# A helical minibinder against an SRPBCC family protein

The binder covered a surface of the target, an SRPBCC family protein, that ran from arginine-rich strands across a patch of small nonpolar residues to a helix bearing a phenylalanine. The binder itself was a 66-residue design with an acidic loop between its two contacting helices. All structures and binding effects described here were inferred by computation, not observed in experiments.

Target sequence: MPVTVTTRIAAAPEAVWDLVADITRMGQWSPETTRCRWLTEPPGPRVGARFTGANAHRGRRWRTVCTVVAADRGREFSFDVVGAGFLAVARWTYTFRPVDGGCEVTETYTDRRGPALKLFGIAALGITDRDAHNRRTMTETLARLRAAAQA

Starting binder sequence: NKEVAAEILEALAELFHMDEDDEDDEEEDEKLVKLYDIAVKMADAYDAGDYEKVKELYKEFQKVAQ

A model of the two together, with the target as the first chain:
């Protein structure tokens, strides 16, 4: 079941998209991602481009490998994620809709784990309540993004 | 298949141990990408019931992890 959060940002859709698609700045909005780096040359937000993330939460660290699956400036930026000990096989999607006075930004997390990864991830790590946690971190991400875009 | 399930768990455990290191260089990123790509393929093969493929992928995983 996807987790979805939405906010309004008083900035042009393309301007907000540019902030999100510059993954090297993801540490400025994500409460868990500390830094990201493009793996694919030339670097930049395009379909098929890959990047890594370094993440931290409550003393735990993990790396992610991401692949851009949509890069439609001002409309959508989306990437597939693998990492955090296999518990993050997911698609992250940002959509941008023009509204009066700015942009409505929607962030969606879609779990893409198959049965094996769901089973083995629980057995190996014992992680259970992800939706509430994801909703909280996603809400904070959009709030920080809004602050940056409106500054 | 119990033996194949154990191989998936071993691969996941290895990736988890690698994630604890805070080394951020190009060579480690290339290794990490390969290992994650193989692990996802192992899980997909297990879901498809192709246990021989899981075993082949685990050998590849171990080789890259060394």
């Amino acid at each position: 079941m996807p987790v979805t959060v939405t906010t309004r940002i008083a900035a042009a859709p393309e301007a907000v998209w540019d902030l999100v698609a510059d993954i090297t700045r993801m540490g400025q909005w994500s409460p868990e991602t500390t830094r990201c780096r493009w793996l694919t040359e030339p670097p930049g937000p395009r379909v098929g481009a890959r990047f890594t993330g370094a993440n931290a939460h409550r003393g735990r660290r993990w790396r992610t490998v991401c692949t851009v699956v949509a890069a439609d400036r001002g409309r959508e930026f989306s990437f597939d994620v693998v990492g955090a000990g296999f518990l993050a096989v997911a698609r992250w999607t940002y959509t941008f809709r023009p509204v009066d006075g700015g942009c409505e930004v929607t962030e969606t997390y879609t779990d893409r784990r198959g049965p094996a990864l769901k089973l083995f991830g629980i057995a190996a790590l014992g992680i259970t309540d992800r939706d509430a946690h994801n909703r909280r971190t996603m809400t904070e991400t959009l709030a920080r993004l809004r602050a940056a875009a409106q500054a | 298949n119990k033996e194949v399930a154990a191989e998936i768990l071993e691969a996941l455990a290895e990736l988890f141990h690698m994630d604890e290191d805070d080394e951020d260089d190009e060579e480690e990123d290339e290794k990490l990408v390969k290992l994650y790509d193989i692990a996802v393929k192992m899980a997909d093969a297990y879901d498809a019931g192709d246990y021989e493929k899981v075993k082949e992928l685990y050998k590849e995983f171990q080789k890259v992890a060394q």

Each variant was built on and compared with the reference, the best design up to that point. Target residues are labelled as such; all others belong to the binder.

## Changes to Asn19, Glu24, Ser28 and Ala33

Asparagine in place of Asp19, glutamate in place of Asp24, serine in place of Glu28 and alanine in place of Val33 were expected to raise affinity greatly. Asn19 stayed against target Trp62 and added a hydrogen bond to the backbone of target Arg63. Ser28 also bonded to that arginine, whereas Glu28 had lacked a stable partner. Glu24 kept only the salt bridge to target Arg35, and Ala33 still met target Val65. Nearby, Asp29 gained a salt bridge to target Arg35 and a hydrogen bond to target Thr52. The new polar network plausibly explained the gain, though no change was isolated. This variant became the reference.

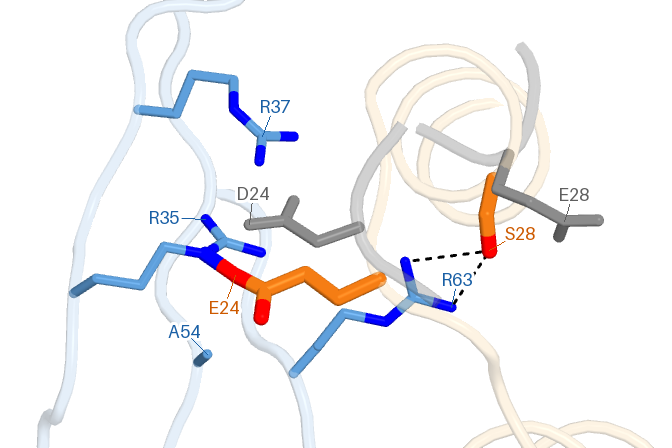
Glutamate in place of Asp24 and serine in place of Glu28, with old side chains gray, new ones orange, and target Arg35, Arg37 and Arg63 blue. Throughout, dashed lines are the polar contacts of just the one model drawn; the text follows the consensus of the predictions, so the two can differ.

## Changes to Gln24, Arg26, Gln36 and Met46

The variant with glutamine in place of Glu24 and Tyr36, arginine in place of Glu26 and methionine in place of Tyr46 was predicted to perform far worse than the reference. Tyr36 had spanned the nonpolar patch and hydrogen-bonded to the backbone of target Arg63 and Ala84; Gln36 reached only target Val82. Met46 lost target Phe120, and Gln24 gave up a salt bridge. A new bridge from Arg26 to target Glu41 apparently could not compensate.

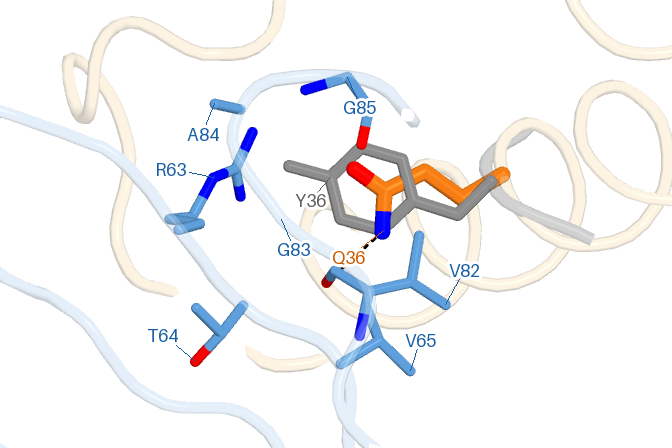
Glutamine in place of Tyr36, with target Arg63, Val65, Val82 and Ala84.

## Changes to Gln5, Phe9, Asn25 and Phe36

With glutamine in place of Ala5, phenylalanine in place of Leu9 and Tyr36, and asparagine in place of Asp25, modelled affinity slipped. Phe36 preserved the ring's packing but, lacking a hydroxyl, lost the hydrogen bonds to the target backbone. Gln5 stayed on target Phe120, while Phe9 left it. Either loss may have contributed.

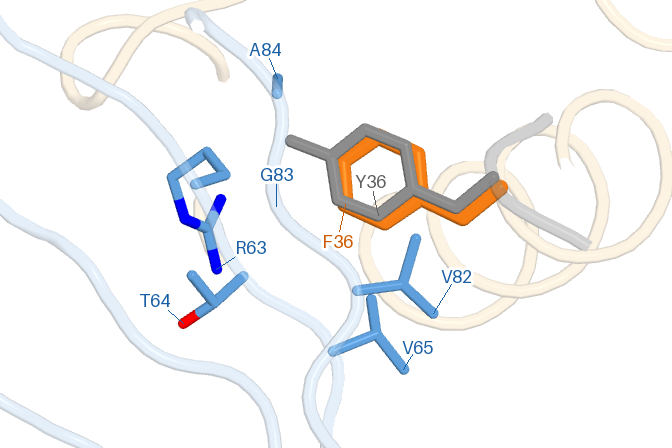
Phenylalanine in place of Tyr36, with target Arg63, Val65, Val82 and Ala84.

## Changes to Thr8, Met9 and Pro32

Threonine in place of Ile8, methionine in place of Leu9 and proline in place of Leu32 sharply worsened predicted binding. No reliable complex emerged, so the new contacts were unknown. Ile8 and Leu9 had rested on target Phe120, and Leu32 on target Arg63. Proline, which lacks a backbone amide hydrogen, may have disrupted the binder's second helix.

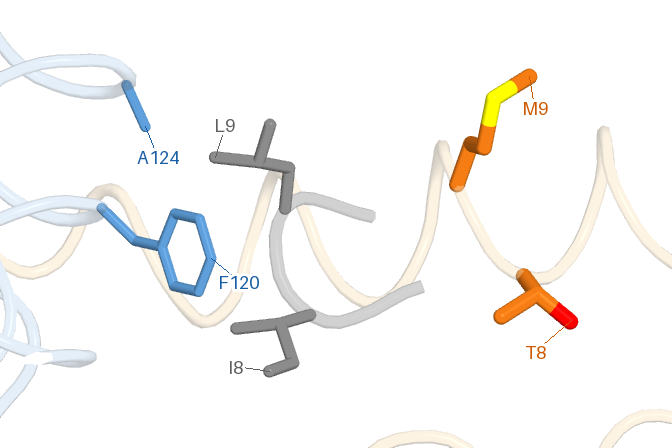
Methionine in place of Leu9 and threonine in place of Ile8, overlaid on the reference pose with target Phe120 and Ala124.

## Changes to Met8, Asp32, Trp36 and Met43

Methionine in place of Ile8 and Ala43, aspartate in place of Leu32 and tryptophan in place of Tyr36 were expected to lower affinity greatly. Both methionines kept their predecessors' partners, and Asp32 formed a salt bridge with target Arg63. Trp36, however, lost the tyrosine's hydrogen bonds and its packing against target Thr64 and Val65, while Val40 left target Val82. The larger ring probably fitted this patch poorly.

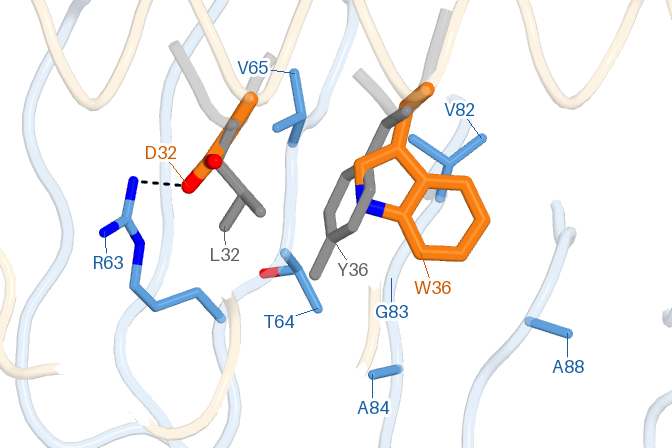
Tryptophan in place of Tyr36 and aspartate in place of Leu32, with target Arg63, Val65 and Val82.

## Changes to Tyr24, Gln25 and Met46

The variant with tyrosine in place of Glu24, glutamine in place of Asp25 and methionine in place of Tyr46 performed worse than the reference in the predictions. Tyr24 lay against target Arg35 and Arg63 and hydrogen-bonded to target Arg37, but positions 24 and 29 both lost their salt bridges to target Arg35. Positions 46 and 5 again lost target Phe120, suggesting that the Tyr46 ring helped to enclose it.

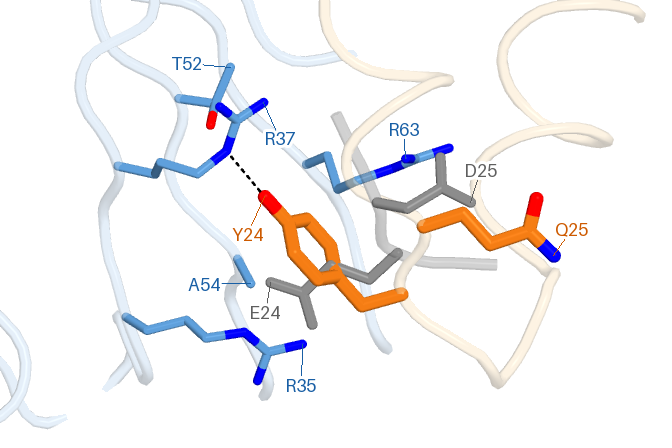
Tyrosine in place of Glu24 and glutamine in place of Asp25, with target Arg35, Arg37 and Arg63.

## Changes to Trp9, Phe19 and Ile40

With tryptophan in place of Leu9, phenylalanine in place of Asn19 and isoleucine in place of Val40, computed affinity fell. Nonpolar contact spread, as Trp9 reached target Ala123 and Ile40 reached target Phe86 and Val89. Yet Phe19 left target Trp62, and neither it nor Ser28 hydrogen-bonded to target Arg63. The added packing seemingly mattered less than these losses.

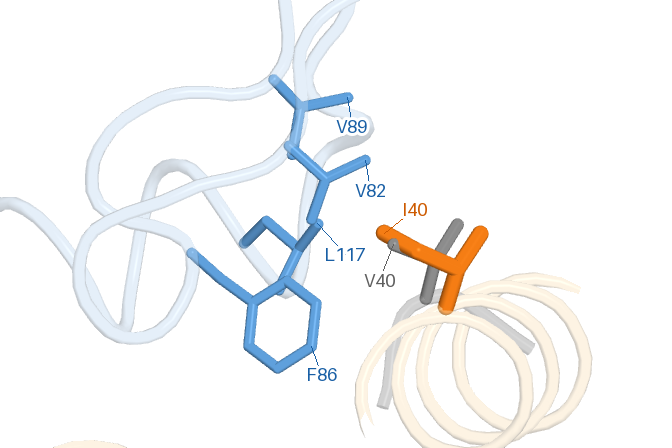
Isoleucine in place of Val40, with target Val82, Phe86 and Val89.

## Changes to Gln19, Gln37 and Tyr47

Glutamine in place of Asn19 and Asp37, with tyrosine in place of Asp47, made predicted binding much worse. The variant could not be placed reliably on the target. In the reference, Asp37 had paired with target Arg50, while Asn19 and Asp47 had bonded to the backbone of target Arg63 and Ala116, respectively. Disturbing these widely spaced anchors together may have unseated the binder.

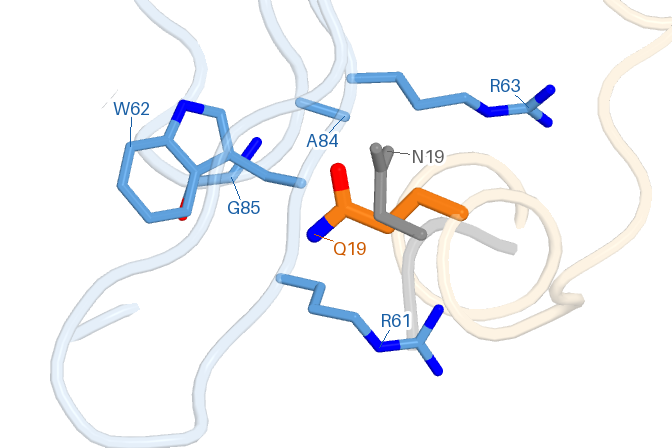
Glutamine in place of Asn19, with target Trp62 and Arg63.

## Changes to Ile16, Asp19, Asp28 and Val33

Isoleucine in place of Phe16, aspartate in place of Asn19 and Ser28, and valine in place of Ala33 were expected to reduce affinity sharply. Ile16 and Val33 kept the existing contacts. Asp19 bonded to the backbone of target Gly85 instead of target Arg63, Asp28 found no lasting partner, and Asp29 lost its bonds to target Arg35 and Thr52. Extra negative charge thus appeared no substitute for well-placed hydrogen bonds, even beside arginines.

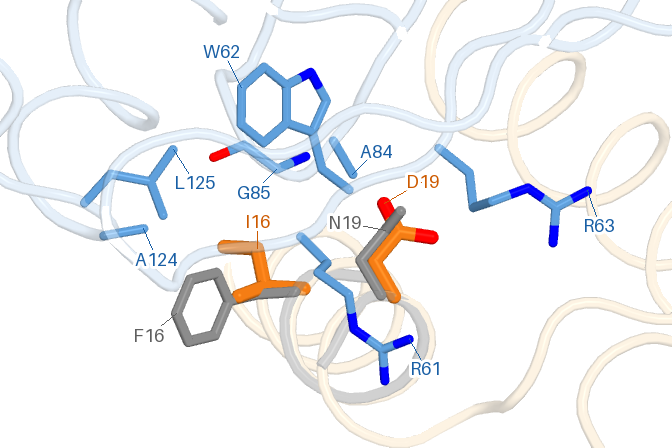
Aspartate in place of Asn19 and isoleucine in place of Phe16, with target Trp62, Arg63, Gly85 and Leu125.

## Changes to Ile16, Leu19, Glu22 and Ile32

The variant with isoleucine in place of Phe16 and Leu32, leucine in place of Asn19 and glutamate in place of Asp22 was predicted to perform worse than the reference. Leu19, close to asparagine in size but nonpolar, lost the hydrogen bond to target Arg63, and Glu22 lost the salt bridge to target Arg61. Ala5, Ile8 and Leu12 also left target Phe120, suggesting a shift of the first helix.

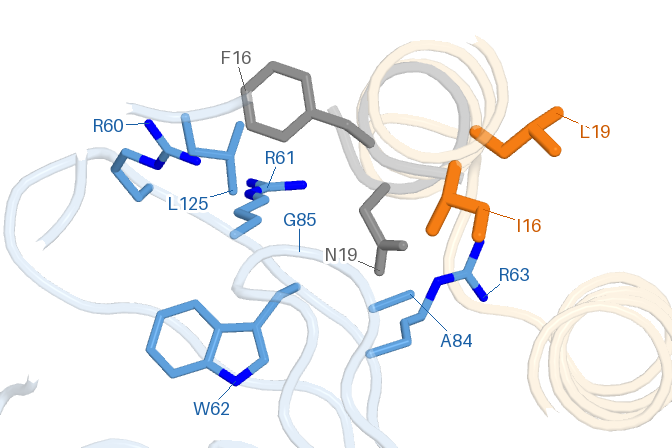
Isoleucine in place of Phe16 and leucine in place of Asn19, with target Trp62, Arg63, Ala84 and Leu125.

## Changes to Ala9, Asp24, Glu29 and Arg36

With alanine in place of Leu9, aspartate in place of Glu24, glutamate in place of Asp29 and arginine in place of Tyr36, modelled affinity dropped steeply. No dependable binding arrangement was found. Asp29 had engaged target Arg35, Arg37, Arg63 and Thr52, a site that a longer acid might not fit. Arg36 would also have brought charge onto the nonpolar patch, next to target Arg63.

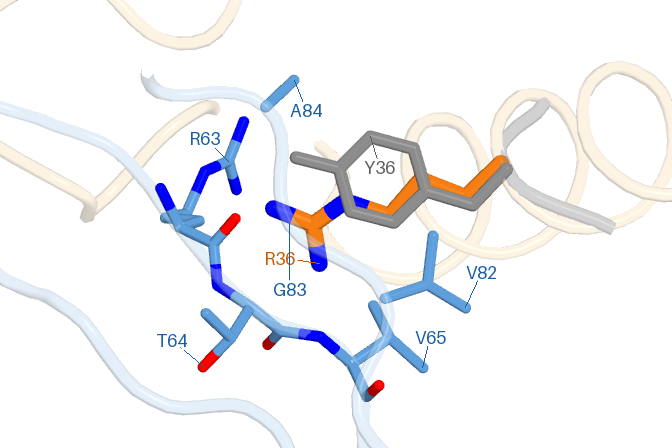
Arginine in place of Tyr36, overlaid on the reference pose with target Arg63, Val65 and Val82.

## Changes to Ile12, Ile16 and Thr25

Isoleucine in place of Leu12 and Phe16, with threonine in place of Asp25, left predicted binding about the same. Ile12 retained target Leu87 and Phe120, Ile16 lost target Leu125, and position 25 still only grazed the target. Positions 12, 16 and 25 seemed tolerant, although new bonds from Glu20 and Glu24 to target Arg61 may have offset a loss. The changes were not kept.

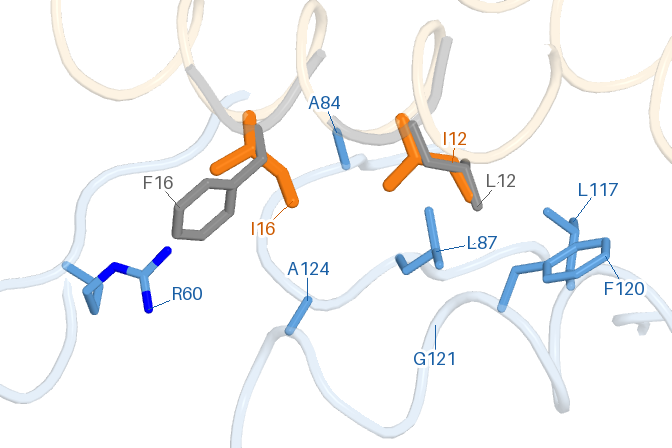
Isoleucine in place of Phe16 and Leu12, with target Arg60, Ala84, Leu87 and Phe120.

## Changes to Asn22, Asp23, Tyr32 and Thr36

Asparagine in place of Asp22, aspartate in place of Glu23, tyrosine in place of Leu32 and threonine in place of Tyr36 were expected to lower affinity. The small Thr36 held only target Val65 and Val82, and neutral Asn22 lost the salt bridge to target Arg61. Tyr32 hydrogen-bonded to the backbone of target Arg63, perhaps partly replacing Tyr36 from one helical turn away.

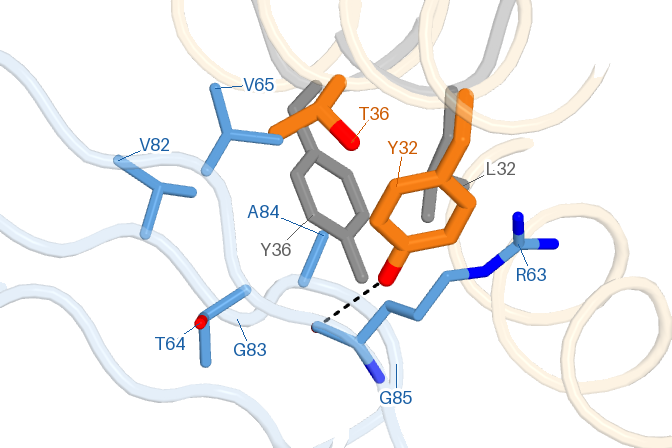
Threonine in place of Tyr36 and tyrosine in place of Leu32, with target Arg63, Val65 and Val82.

## Changes to Ile16, Ala19 and Ile32

The variant with isoleucine in place of Phe16 and Leu32 and alanine in place of Asn19 was computed to perform worse than the reference. Both isoleucines kept the earlier partners, and Ala19 still touched target Trp62. The hydrogen bonds from positions 19 and 28 to target Arg63 disappeared, which was the likeliest cause.

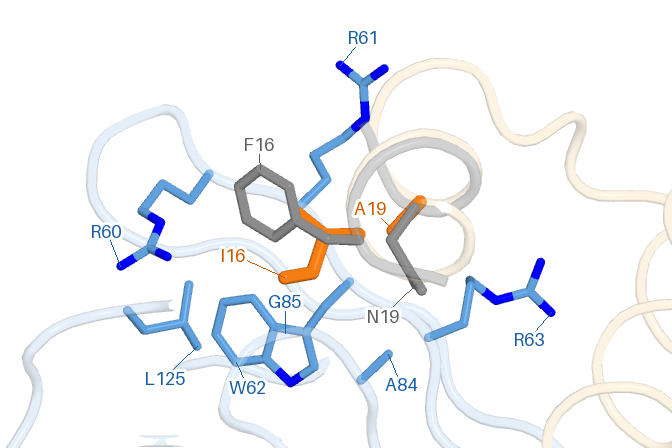
Isoleucine in place of Phe16 and alanine in place of Asn19, with target Trp62, Arg63 and Leu125.

## Changes to Gln20, His30 and Ile32

With glutamine in place of Glu20, histidine in place of Glu30 and isoleucine in place of Leu32, predicted affinity climbed. Position 20 traded a salt bridge with target Arg60 for backbone hydrogen bonding with target Arg61. His30 settled against target Leu39, which Glu30 had only brushed, and Ile32 stayed on target Arg63. Glu24 moved its salt bridge from target Arg35 to target Arg61. The closer fit at positions 20 and 30 may have supplied the gain, though neither was tested alone. This variant became the reference.

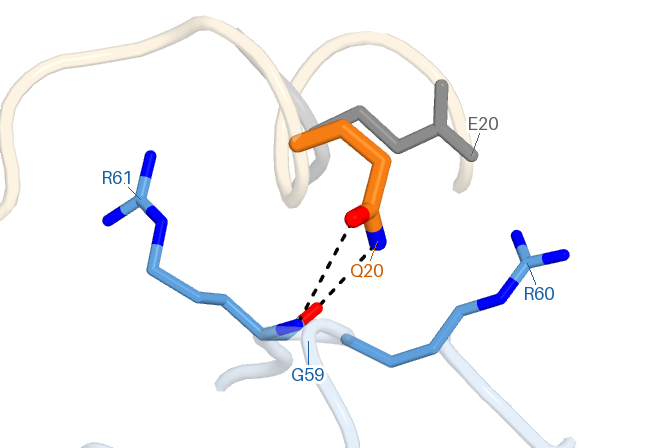
Glutamine in place of Glu20, with target Gly59, Arg60 and Arg61.

## Changes to Phe32, Leu36, Thr43 and Met47

Phenylalanine in place of Ile32, leucine in place of Tyr36, threonine in place of Ala43 and methionine in place of Asp47 worsened modelled binding. Phe32 additionally reached target Val65, and Thr43 reached target Phe120. Leu36 covered less of the patch, however, and positions 20, 36 and 47 lost hydrogen bonds to the target backbone. Again, new packing apparently failed to replace polar anchors.

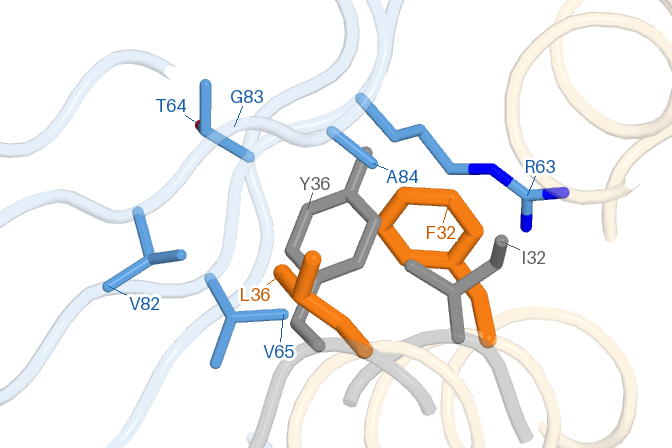
Leucine in place of Tyr36 and phenylalanine in place of Ile32, with target Arg63, Val65, Val82 and Ala84.

## Changes to Asp19, Glu20, Asp24 and Ser25

Aspartate in place of Asn19 and Glu24, glutamate in place of Gln20 and serine in place of Asp25 were expected to lower affinity. Asp19 and Ser25 preserved the existing hydrogen bonds, and Asp24 paired with target Arg35 and Arg37 instead of target Arg61. Glu20 lost its hydrogen bonding to target Arg61, so release of that arginine may have explained the decline.

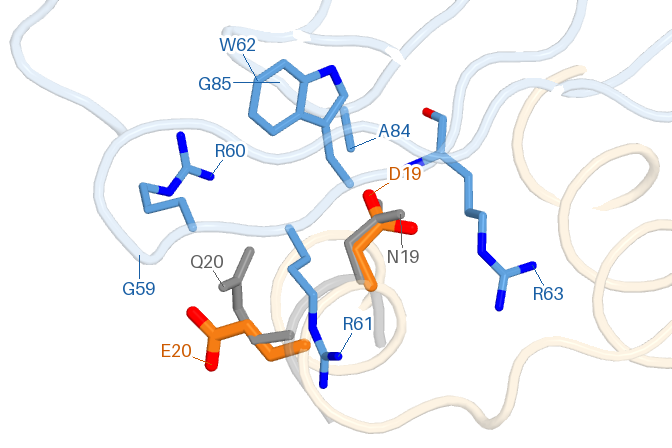
Aspartate in place of Asn19 and glutamate in place of Gln20, with target Arg61, Trp62 and Arg63.

## The resulting design and the target's preferences

The best design overall carried Asn19, Gln20, Glu24, Ser28, His30, Ile32 and Ala33, and was predicted to bind far better than the starting binder.

Final binder sequence: NKEVAAEILEALAELFHMNQDDEEDEESDHKIAKLYDIAVKMADAYDAGDYEKVKELYKEFQKVAQ

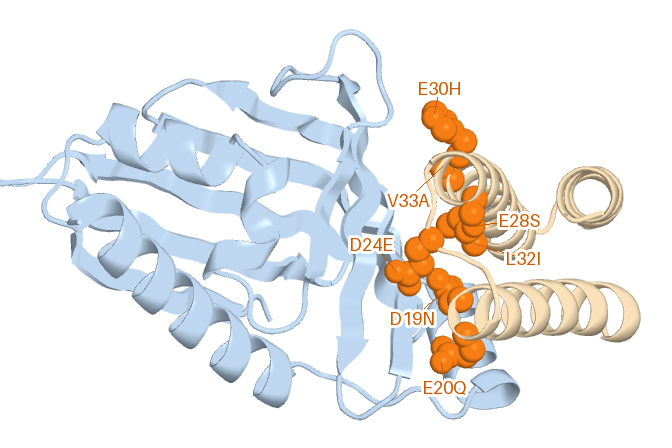
The final complex, with the target pale blue, the binder pale orange and side chains that differ from the start as orange spheres.

Because changes always came in groups, preferences at single positions remained inferences. At the centre, the predictions favored tyrosine at 36, whose ring covered target Val65 and Val82 while its hydroxyl could bond to the target backbone. Along the basic strands, they favored neutral hydrogen-bonding residues at 19, 20 and 28 (asparagine, glutamine and serine), histidine at 30, and acids positioned to meet arginines, notably Asp29 and Asp37. At the target helix, they favored Ala5, Ile8, Leu9 and Tyr46 around target Phe120, with Asp47 bonded to the backbone of target Ala116. Leucine or isoleucine suited positions 12 and 32.

The predictions argued against replacing Tyr36 or Asn19, putting proline within the second helix, adding acids merely because the target surface was basic, and gaining nonpolar contact at the expense of hydrogen bonds to the target backbone.